The target is a DUF736 domain-containing protein from Alphaproteobacteria.

Target sequence: MIRGTFTTTDRGYTGEIRSFGVREQVELRRVEGKDNDKAPDFRIHPADDDRIDYGAAWAKISKENRPYVSFKLTLLGGTPVYLRLFENETTPGIYELVSD

Starting minibinder sequence: GKKYKSETVTLNVDPGGEDMSASKLRRIIKAYAKKELGKDLSPRQFELRGGKVIYRVFPKSASPEDPDALPVLKVTIDPKKPGWVFTVQQFNQ

In silico complex, binder last:
Amino acid sequence: MIRGTFTTTDRGYTGEIRSFGVREQVELRRVEGKDNDKAPDFRIHPADDDRIDYGAAWAKISKENRPYVSFKLTLLGGTPVYLRLFENETTPGIYELVSD
Amino acid sequence: GKKYKSETVTLNVDPGGEDMSASKLRRIIKAYAKKELGKDLSPRQFELRGGKVIYRVFPKSASPEDPDALPVLKVTIDPKKPGWVFTVQQFNQ
Repeated sequence: MIRGTFTTTDRGYTGEIRSFGVREQVELRRVEGKDNDKAPDFRIHPADDDRIDYGAAWAKISKENRPYVSFKLTLLGGTPVYLRLFENETTPGIYELVSD
Repeated sequence: GKKYKSETVTLNVDPGGEDMSASKLRRIIKAYAKKELGKDLSPRQFELRGGKVIYRVFPKSASPEDPDALPVLKVTIDPKKPGWVFTVQQFNQ
């Protein structure tokens, strides 16, 4: 089970992904200025190394009218893991990453 | 803050039974800018806040890496309003 807690930054989001006792600090960095409408809204990196690419994320609004960020985490040689980042409705400014 | 002109517009958006993608939202904002303002603009700096989506909108030619580039619009999308109400705030240049 993968969880995470995020806050906003000037470049996007920063936070921690937690899985099976492992904690990883990550940054979502906005992807700007691309003409391709299919381009992701964010790339996902370790907080201390933007040369490593953990995957991509897209902004969406759910059928229930809730904005979220859809994560596609791509592990080396593995199947992508899909997650959703939602703003916590009782704690504004805190964002929670949950499994898809 | 500096003074700016603000206008609220309703851009009737049909989600179509699927989750609304960022590419569709950006397309809607770009179409509004071209039709109503005569400008080629690029929505950027996506933010989720208070159940709403916020974009800062720049000239398409402005480099995302330019720290002096200024947005020309701020667009706030409230998906809980019928037709999805867009609030467009036009900054003075």

All structures and effects on binding described here are computed predictions, not measurements.

## Round 1: position 19

Binder Asp19 rests against target Ser62 and Tyr68, hydrogen bonding to that tyrosine and to the backbone of target Lys63. What does p.Asp19Phe do in this loop?

Result: The change is predicted to destabilize the complex severely, and the starting design remains the current lead. The variant cannot be placed reliably on the target. Phenylalanine probably fits poorly because its bulky ring cannot replace aspartate's hydrogen bonds.

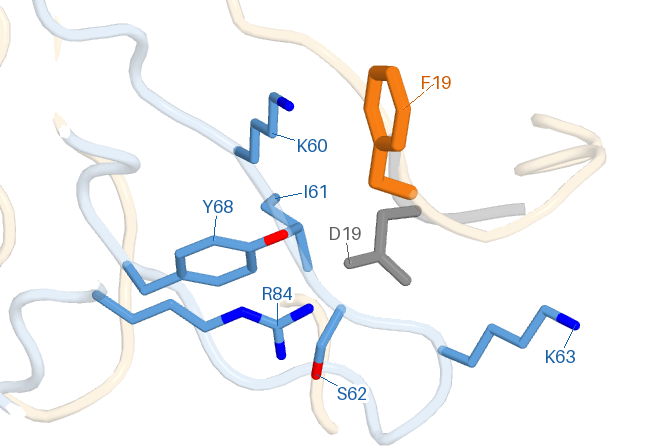
The binder change p.Asp19Phe, with the old side chain gray, the new one orange, and target residues including Ser62, Lys63 and Tyr68 blue. Only one of the repeated predictions is pictured each time, with dashes for its possible hydrogen bonds; the discussion ignores those that don't recur across predictions.

## Round 2: positions 80 and 84

In the binder's loops, Lys80 grazes target Asn65 and Trp84 lies against target Ile61. How does p.Lys80Arg + p.Trp84Phe fare?

Result: Predicted affinity rises, and this variant becomes the current lead. Arg80 forms a salt bridge with target Glu89, though it also approaches the positive charge of target Arg66. Phe84 keeps the Ile61 contact. The charge pair or the smaller ring could be responsible, and this round cannot separate them.

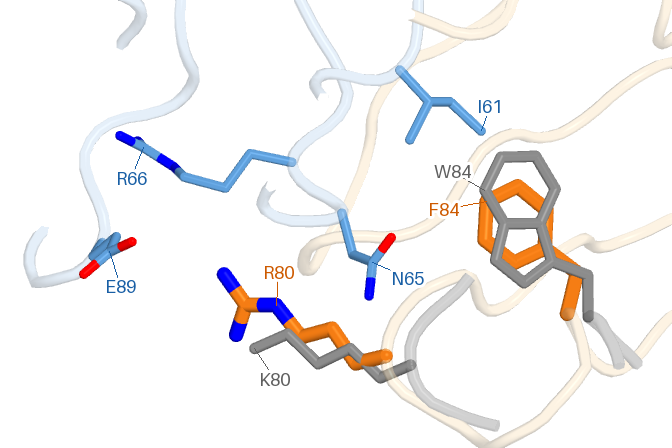
The changes p.Lys80Arg + p.Trp84Phe beside target Ile61, Asn65, Arg66 and Glu89.

## Round 3: position 45

Binder loop residue Gln45 hydrogen bonds through its backbone to target Glu32. What follows from p.Gln45Glu?

Result: It is predicted to weaken binding and is dropped. Glu45 only brushes target Arg30, and binder Arg44 and Pro64 lose touch with target Glu32, although other contacts appear. Repulsion between the two glutamates may push this patch apart.

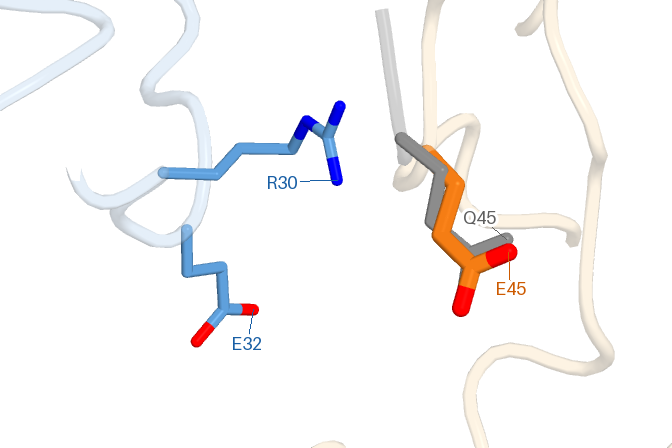
The change p.Gln45Glu with target Arg30 and Glu32.

## Round 4: position 84

Binder Phe84 sits against target Ile61. What happens when p.Phe84Trp restores the original ring while binder Arg80 stays?

Result: Predicted affinity falls, so Phe84 is retained. Tryptophan still touches Ile61, leaving no obvious explanation in the contacts, though the smaller ring may fit more comfortably. This comparison shows that phenylalanine makes its own contribution to the current lead.

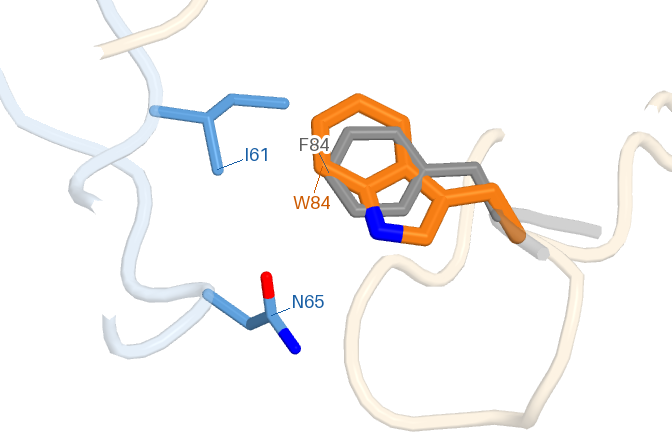
The change p.Phe84Trp near target Ile61 and Asn65.

## Round 5: positions 46 and 52

Binder loop residue Phe46 meets target Phe42 and Ala59, and its backbone hydrogen bonds to target Arg30. On a binder strand, Lys52 skims target Pro67. What comes of p.Phe46Tyr + p.Lys52Leu?

Result: The pair is predicted to destabilize the complex and is set aside. Both positions keep their contacts. Elsewhere, hydrogen bonds appear, but binder Asp19 loses a salt bridge to target Arg84. That loss may matter, though neither change can be singled out.

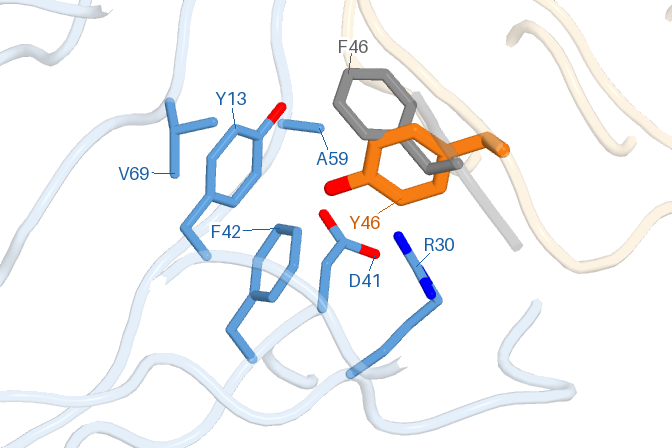
The change p.Phe46Tyr among target residues including Arg30, Phe42 and Ala59.

## Round 6: position 23

Ser23, in the binder's first helix, touches target Asp37 and hydrogen bonds to it. How does the interface respond to p.Ser23His?

Result: Predicted affinity is about the same, and the current lead stands. His23 spreads across target Asp35, Asn36 and Asp37, but serine's hydrogen bond goes, as does the salt bridge from binder Arg27 to target Asp37. The gains and losses plausibly cancel.

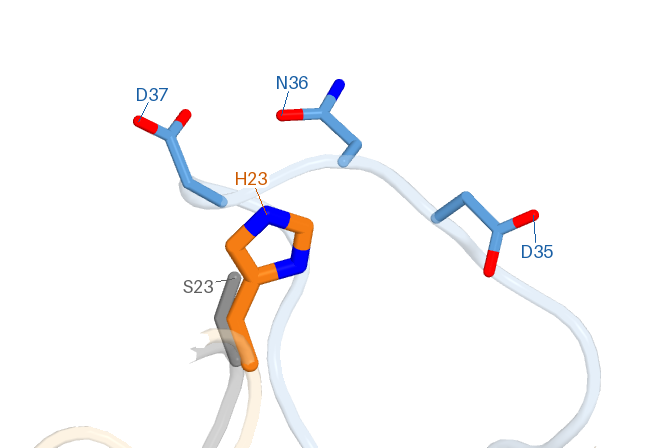
The change p.Ser23His alongside target Asp35, Asn36 and Asp37.

## Round 7: positions 48 and 60

Binder strand residue Leu48 nestles against target Pro67, Tyr68 and Tyr95, with backbone hydrogen bonds to target Tyr13 and Tyr95. The binder's Lys60, in a loop, just reaches target Asp35. What is the effect of p.Leu48Arg + p.Lys60Ala?

Result: Predicted affinity falls steeply, and neither change is kept. No dependable binding arrangement emerges. Forcing a charge into leucine's largely nonpolar site is the likelier cause, but the alanine could also contribute.

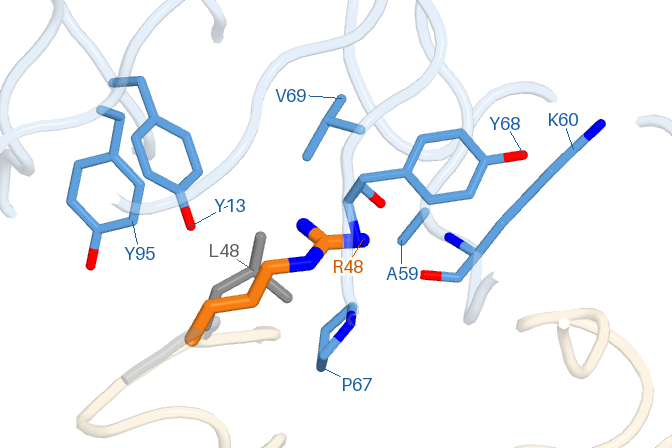
The change p.Leu48Arg, overlaid on the earlier design's pose, with target residues including Tyr13, Pro67, Tyr68 and Tyr95.

## Round 8: position 44

Arg44, on the binder's second strand, lies against target Glu32. Where does p.Arg44Tyr take the design?

Result: The change is predicted to weaken binding greatly, so arginine stays. Tyr44 contacts target Gly33 instead, and binder Gln45 loses its backbone hydrogen bond to target Glu32. New contacts around the binder's first helix do not compensate. A long, positive side chain may help hold this acidic target loop in place.

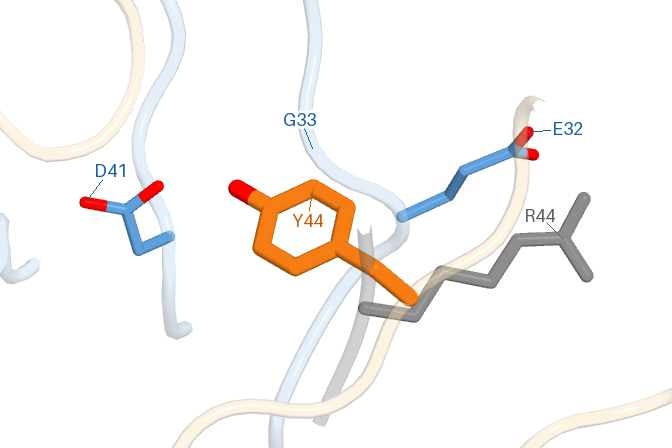
The change p.Arg44Tyr with target Glu32, Gly33 and Asp41.

## Round 9: position 20

Binder loop residue Met20 shares a backbone-to-backbone hydrogen bond with target Ile61. What does p.Met20Val bring?

Result: Valine is predicted to stabilize the complex and joins the current lead. The same hydrogen bond persists, so the contacts do not account for the gain. Valine branches close to the backbone and may favor the extended shape that pairs with a target strand.

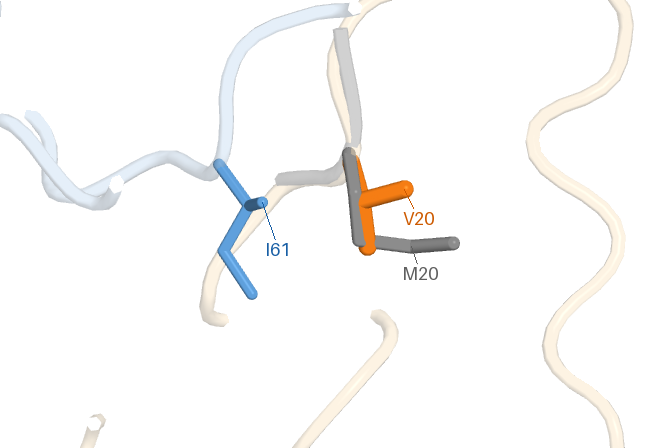
The change p.Met20Val next to target Ile61.

## Round 10: position 15

Pro15 sits in a binder loop with no consistent target contact. Does p.Pro15Lys make a difference?

Result: Predicted affinity holds roughly level, and proline is retained. Lys15 gains a hydrogen bond to target Asn65, but the extra flexibility of a loop without its proline may offset that.

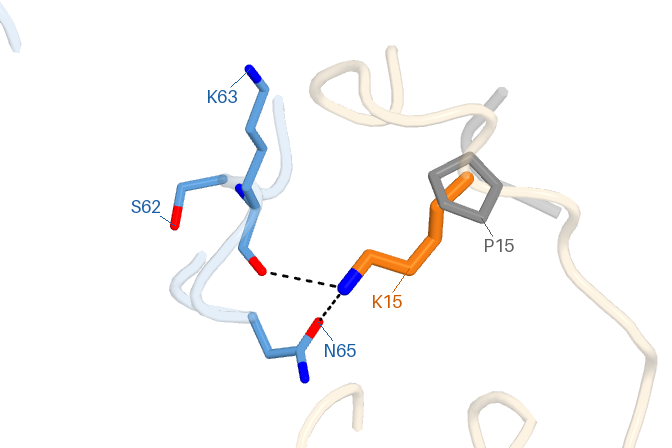
The change p.Pro15Lys near target Ser62, Lys63 and Asn65.

## Round 11: position 20

Binder Val20 pairs its backbone with that of target Ile61. How does p.Val20Ala compare?

Result: Alanine is predicted to weaken binding, so valine stays. The backbone hydrogen bond again survives. Valine's advantage over both the longer methionine and the shorter alanine suggests that branching near the backbone matters more than size.

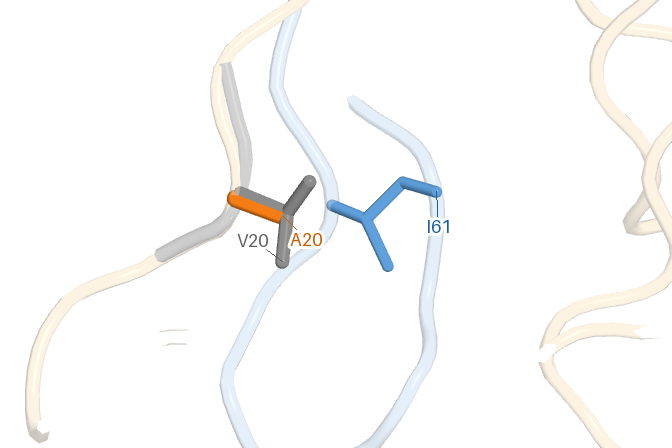
The change p.Val20Ala beside target Ile61.

## Round 12: position 46

Binder Phe46 leans on target Phe42 and Ala59 while its backbone hydrogen bonds to target Arg30. What happens with p.Phe46Ile?

Result: The change is predicted to strengthen binding and is carried into the current lead. Ile46 keeps the backbone bond without the ring's packing, and binder Leu48 no longer presses against target Tyr95. These losses do not explain the gain. Perhaps isoleucine lets the loop settle with less strain.

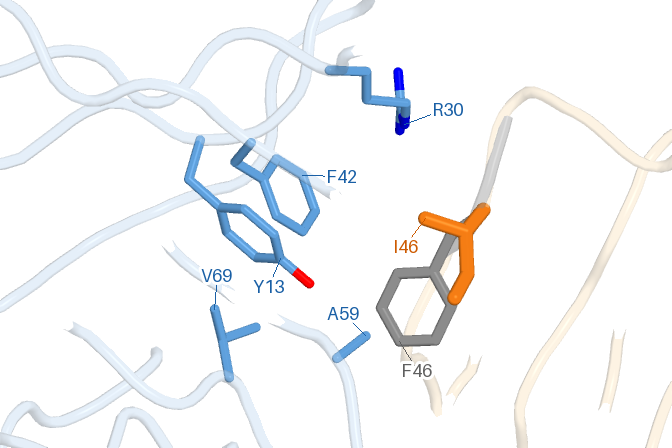
The change p.Phe46Ile among target residues including Arg30, Phe42 and Ala59.

## Round 13: position 46

Binder Ile46 holds target Arg30 through a backbone hydrogen bond. What does removing one carbon with p.Ile46Val do?

Result: Predicted affinity falls, and isoleucine remains. Val46 keeps the bond and touches target Asp41, Phe42 and Ala59. Among other shifts, binder Ala22 loses its packing against target Ala59, and binder Ser23 its hydrogen bond to target Asp37. The smaller residue may draw this loop inward at the expense of the fit elsewhere.

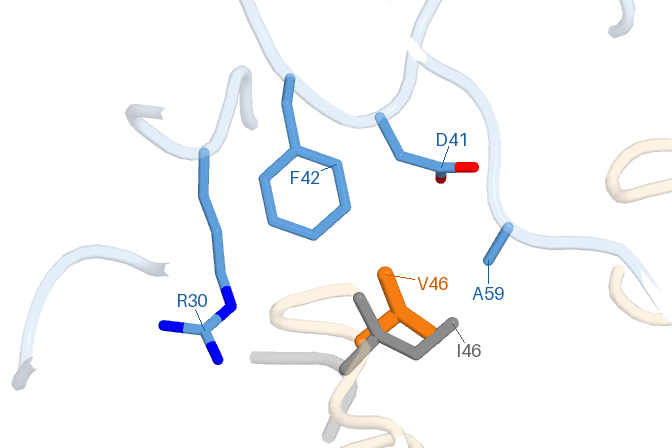
The change p.Ile46Val with target Arg30, Asp41, Phe42 and Ala59.

## Round 14: positions 23 and 50

Binder Ser23 touches and hydrogen bonds to target Asp37, while the backbone of binder loop residue Gly50 bonds to target Glu87. How does p.Ser23Asp + p.Gly50Asn turn out?

Result: There is little movement in predicted affinity, and neither change is adopted. Asp23 still touches target Asp37 and now hydrogen bonds to the backbone of target Asn36. Asn50 preserves the Glu87 bond, presumably because it needs no particular side chain.

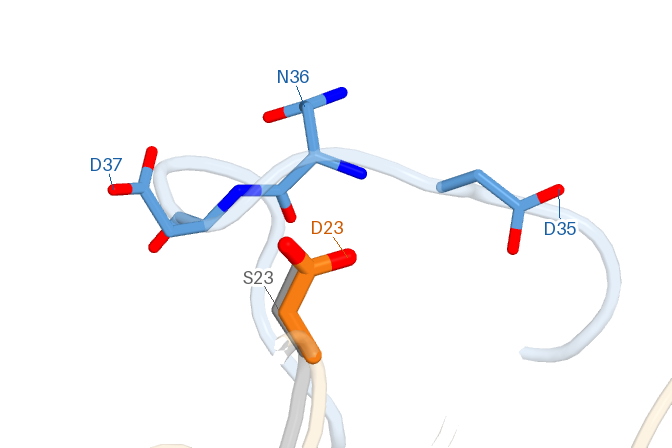
The change p.Ser23Asp beside target Asp35, Asn36 and Asp37.

## Round 15: positions 15 and 50

Binder Pro15 has no regular partner on the target, and binder Gly50 hydrogen bonds through its backbone to target Glu87. What about p.Pro15Lys + p.Gly50Asn?

Result: The pair leaves predicted affinity essentially unchanged, so the current lead stays. Lys15 hydrogen bonds to target Asn65, Asn50 keeps its backbone bond, and binder Gly51 adds another to target Glu87. Such bonds may offer little beyond those the same groups would make with water.

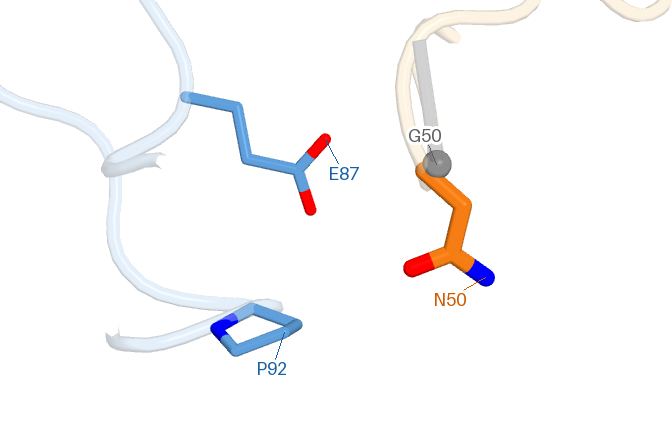
The change p.Gly50Asn with target Glu87 and Pro92.

## Round 16: position 15

Binder Pro15 still lacks a lasting target contact. What does p.Pro15Lys do alone, now that the binder carries Val20 and Ile46?

Result: Once more, predicted affinity is about level, and lysine is not kept. Its hydrogen bond to target Asn65 recurs, suggesting a reproducible contact with little net value.

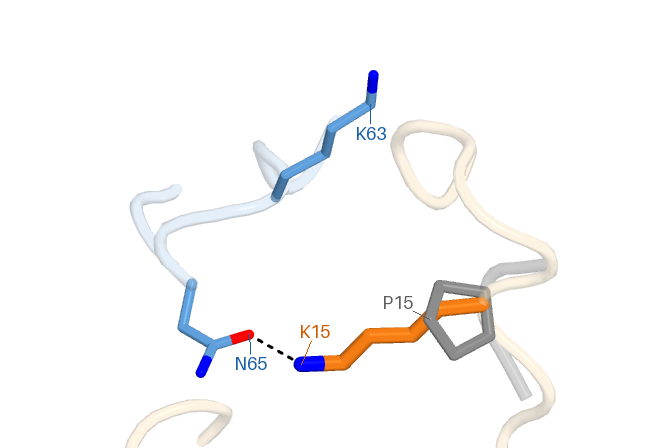
The change p.Pro15Lys alongside target Lys63 and Asn65.

## Round 17: positions 20 and 48

Binder Val20 pairs with the backbone of target Ile61. Binder Leu48 rests on target Pro67 and Tyr68 and makes a backbone hydrogen bond to target Tyr95. What follows from p.Val20Ile + p.Leu48Val?

Result: Together they are predicted to destabilize the complex, and both are discarded. Ile20 keeps its pairing. Val48 bonds through its backbone to target Tyr13 and Tyr95 and touches Pro67, but no longer reaches Tyr68. That shorter reach is a plausible cause, although the two changes are not separated.

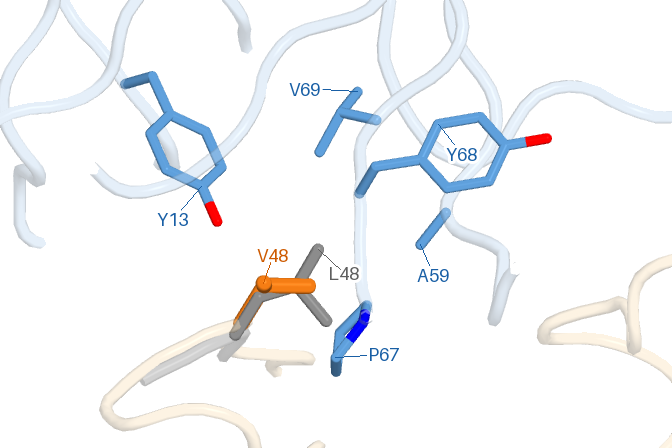
The change p.Leu48Val among target residues including Tyr13, Pro67 and Tyr68.

## Round 18: position 44

Binder Arg44 lies along target Glu32. How does the design fare with p.Arg44Leu?

Result: Predicted affinity falls sharply, and the current lead is kept. Leu44 scarcely reaches target Gly33, and the backbone bond from binder Gln45 to target Glu32 disappears, as it does with tyrosine. Two uncharged replacements thus point to arginine's charge or reach as the likely support for this patch.

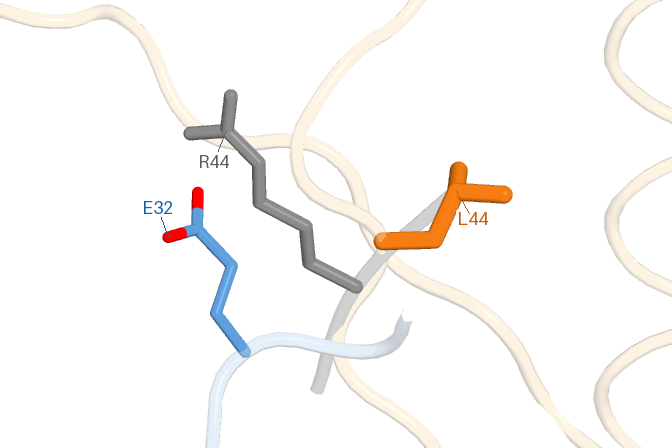
The change p.Arg44Leu next to target Glu32.

## Which design comes out on top?

The best design is the one from round 12, carrying p.Met20Val + p.Phe46Ile + p.Lys80Arg + p.Trp84Phe. Its interface is modelled with confidence, and its predicted affinity is far above that of the starting design.

Final sequence: GKKYKSETVTLNVDPGGEDVSASKLRRIIKAYAKKELGKDLSPRQIELRGGKVIYRVFPKSASPEDPDALPVLKVTIDPRKPGFVFTVQQFNQ

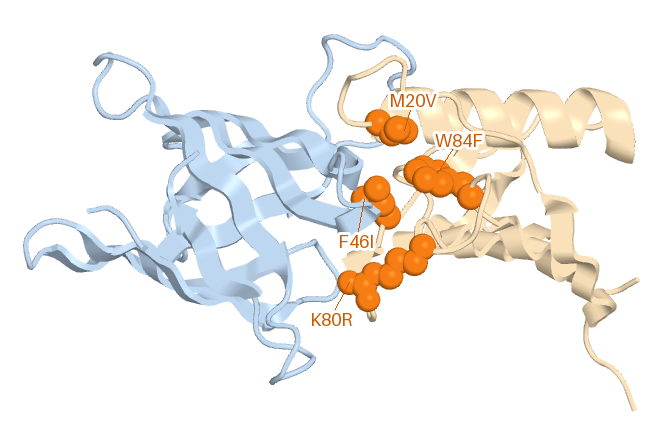
The whole final complex, with the target pale blue, the binder pale orange, and side chains that differ from the start as orange spheres.

## What does this target want from a binder?

The predictions favor a framework of backbone hydrogen bonds, linking binder positions 20, 22, 45, 46, 48 and 50 to target Ile61, Ala59, Glu32, Arg30, Tyr95 and Glu87, respectively. Two charged binder side chains stand out: Asp19, which bonds to target Lys63, Tyr68 and Arg84, and Arg44, beside target Glu32. Binder Arg26, Arg27 and Lys30 also pair with target aspartates, though their importance is untested.

At the binder's nonpolar positions, shape appears to count for more than bulk. The predictions favor valine at 20, isoleucine at 46, leucine at 48 against target Pro67 and Tyr68, and phenylalanine at 84 against target Ile61. Binder Arg80 adds a salt bridge whose separate value is unknown, while the changes tried at 15, 23 and 50 make little predicted difference.

The predictions argue against giving the binder a bulky nonpolar ring at 19, an uncharged replacement at 44 or a negative charge at 45, and against trimming 20 to alanine or 46 to valine. Arginine and valine at 48 also look unfavorable, though each is seen only with a second change. Extra contacts alone are a poor guide, since several variants gain them with no rise in predicted affinity.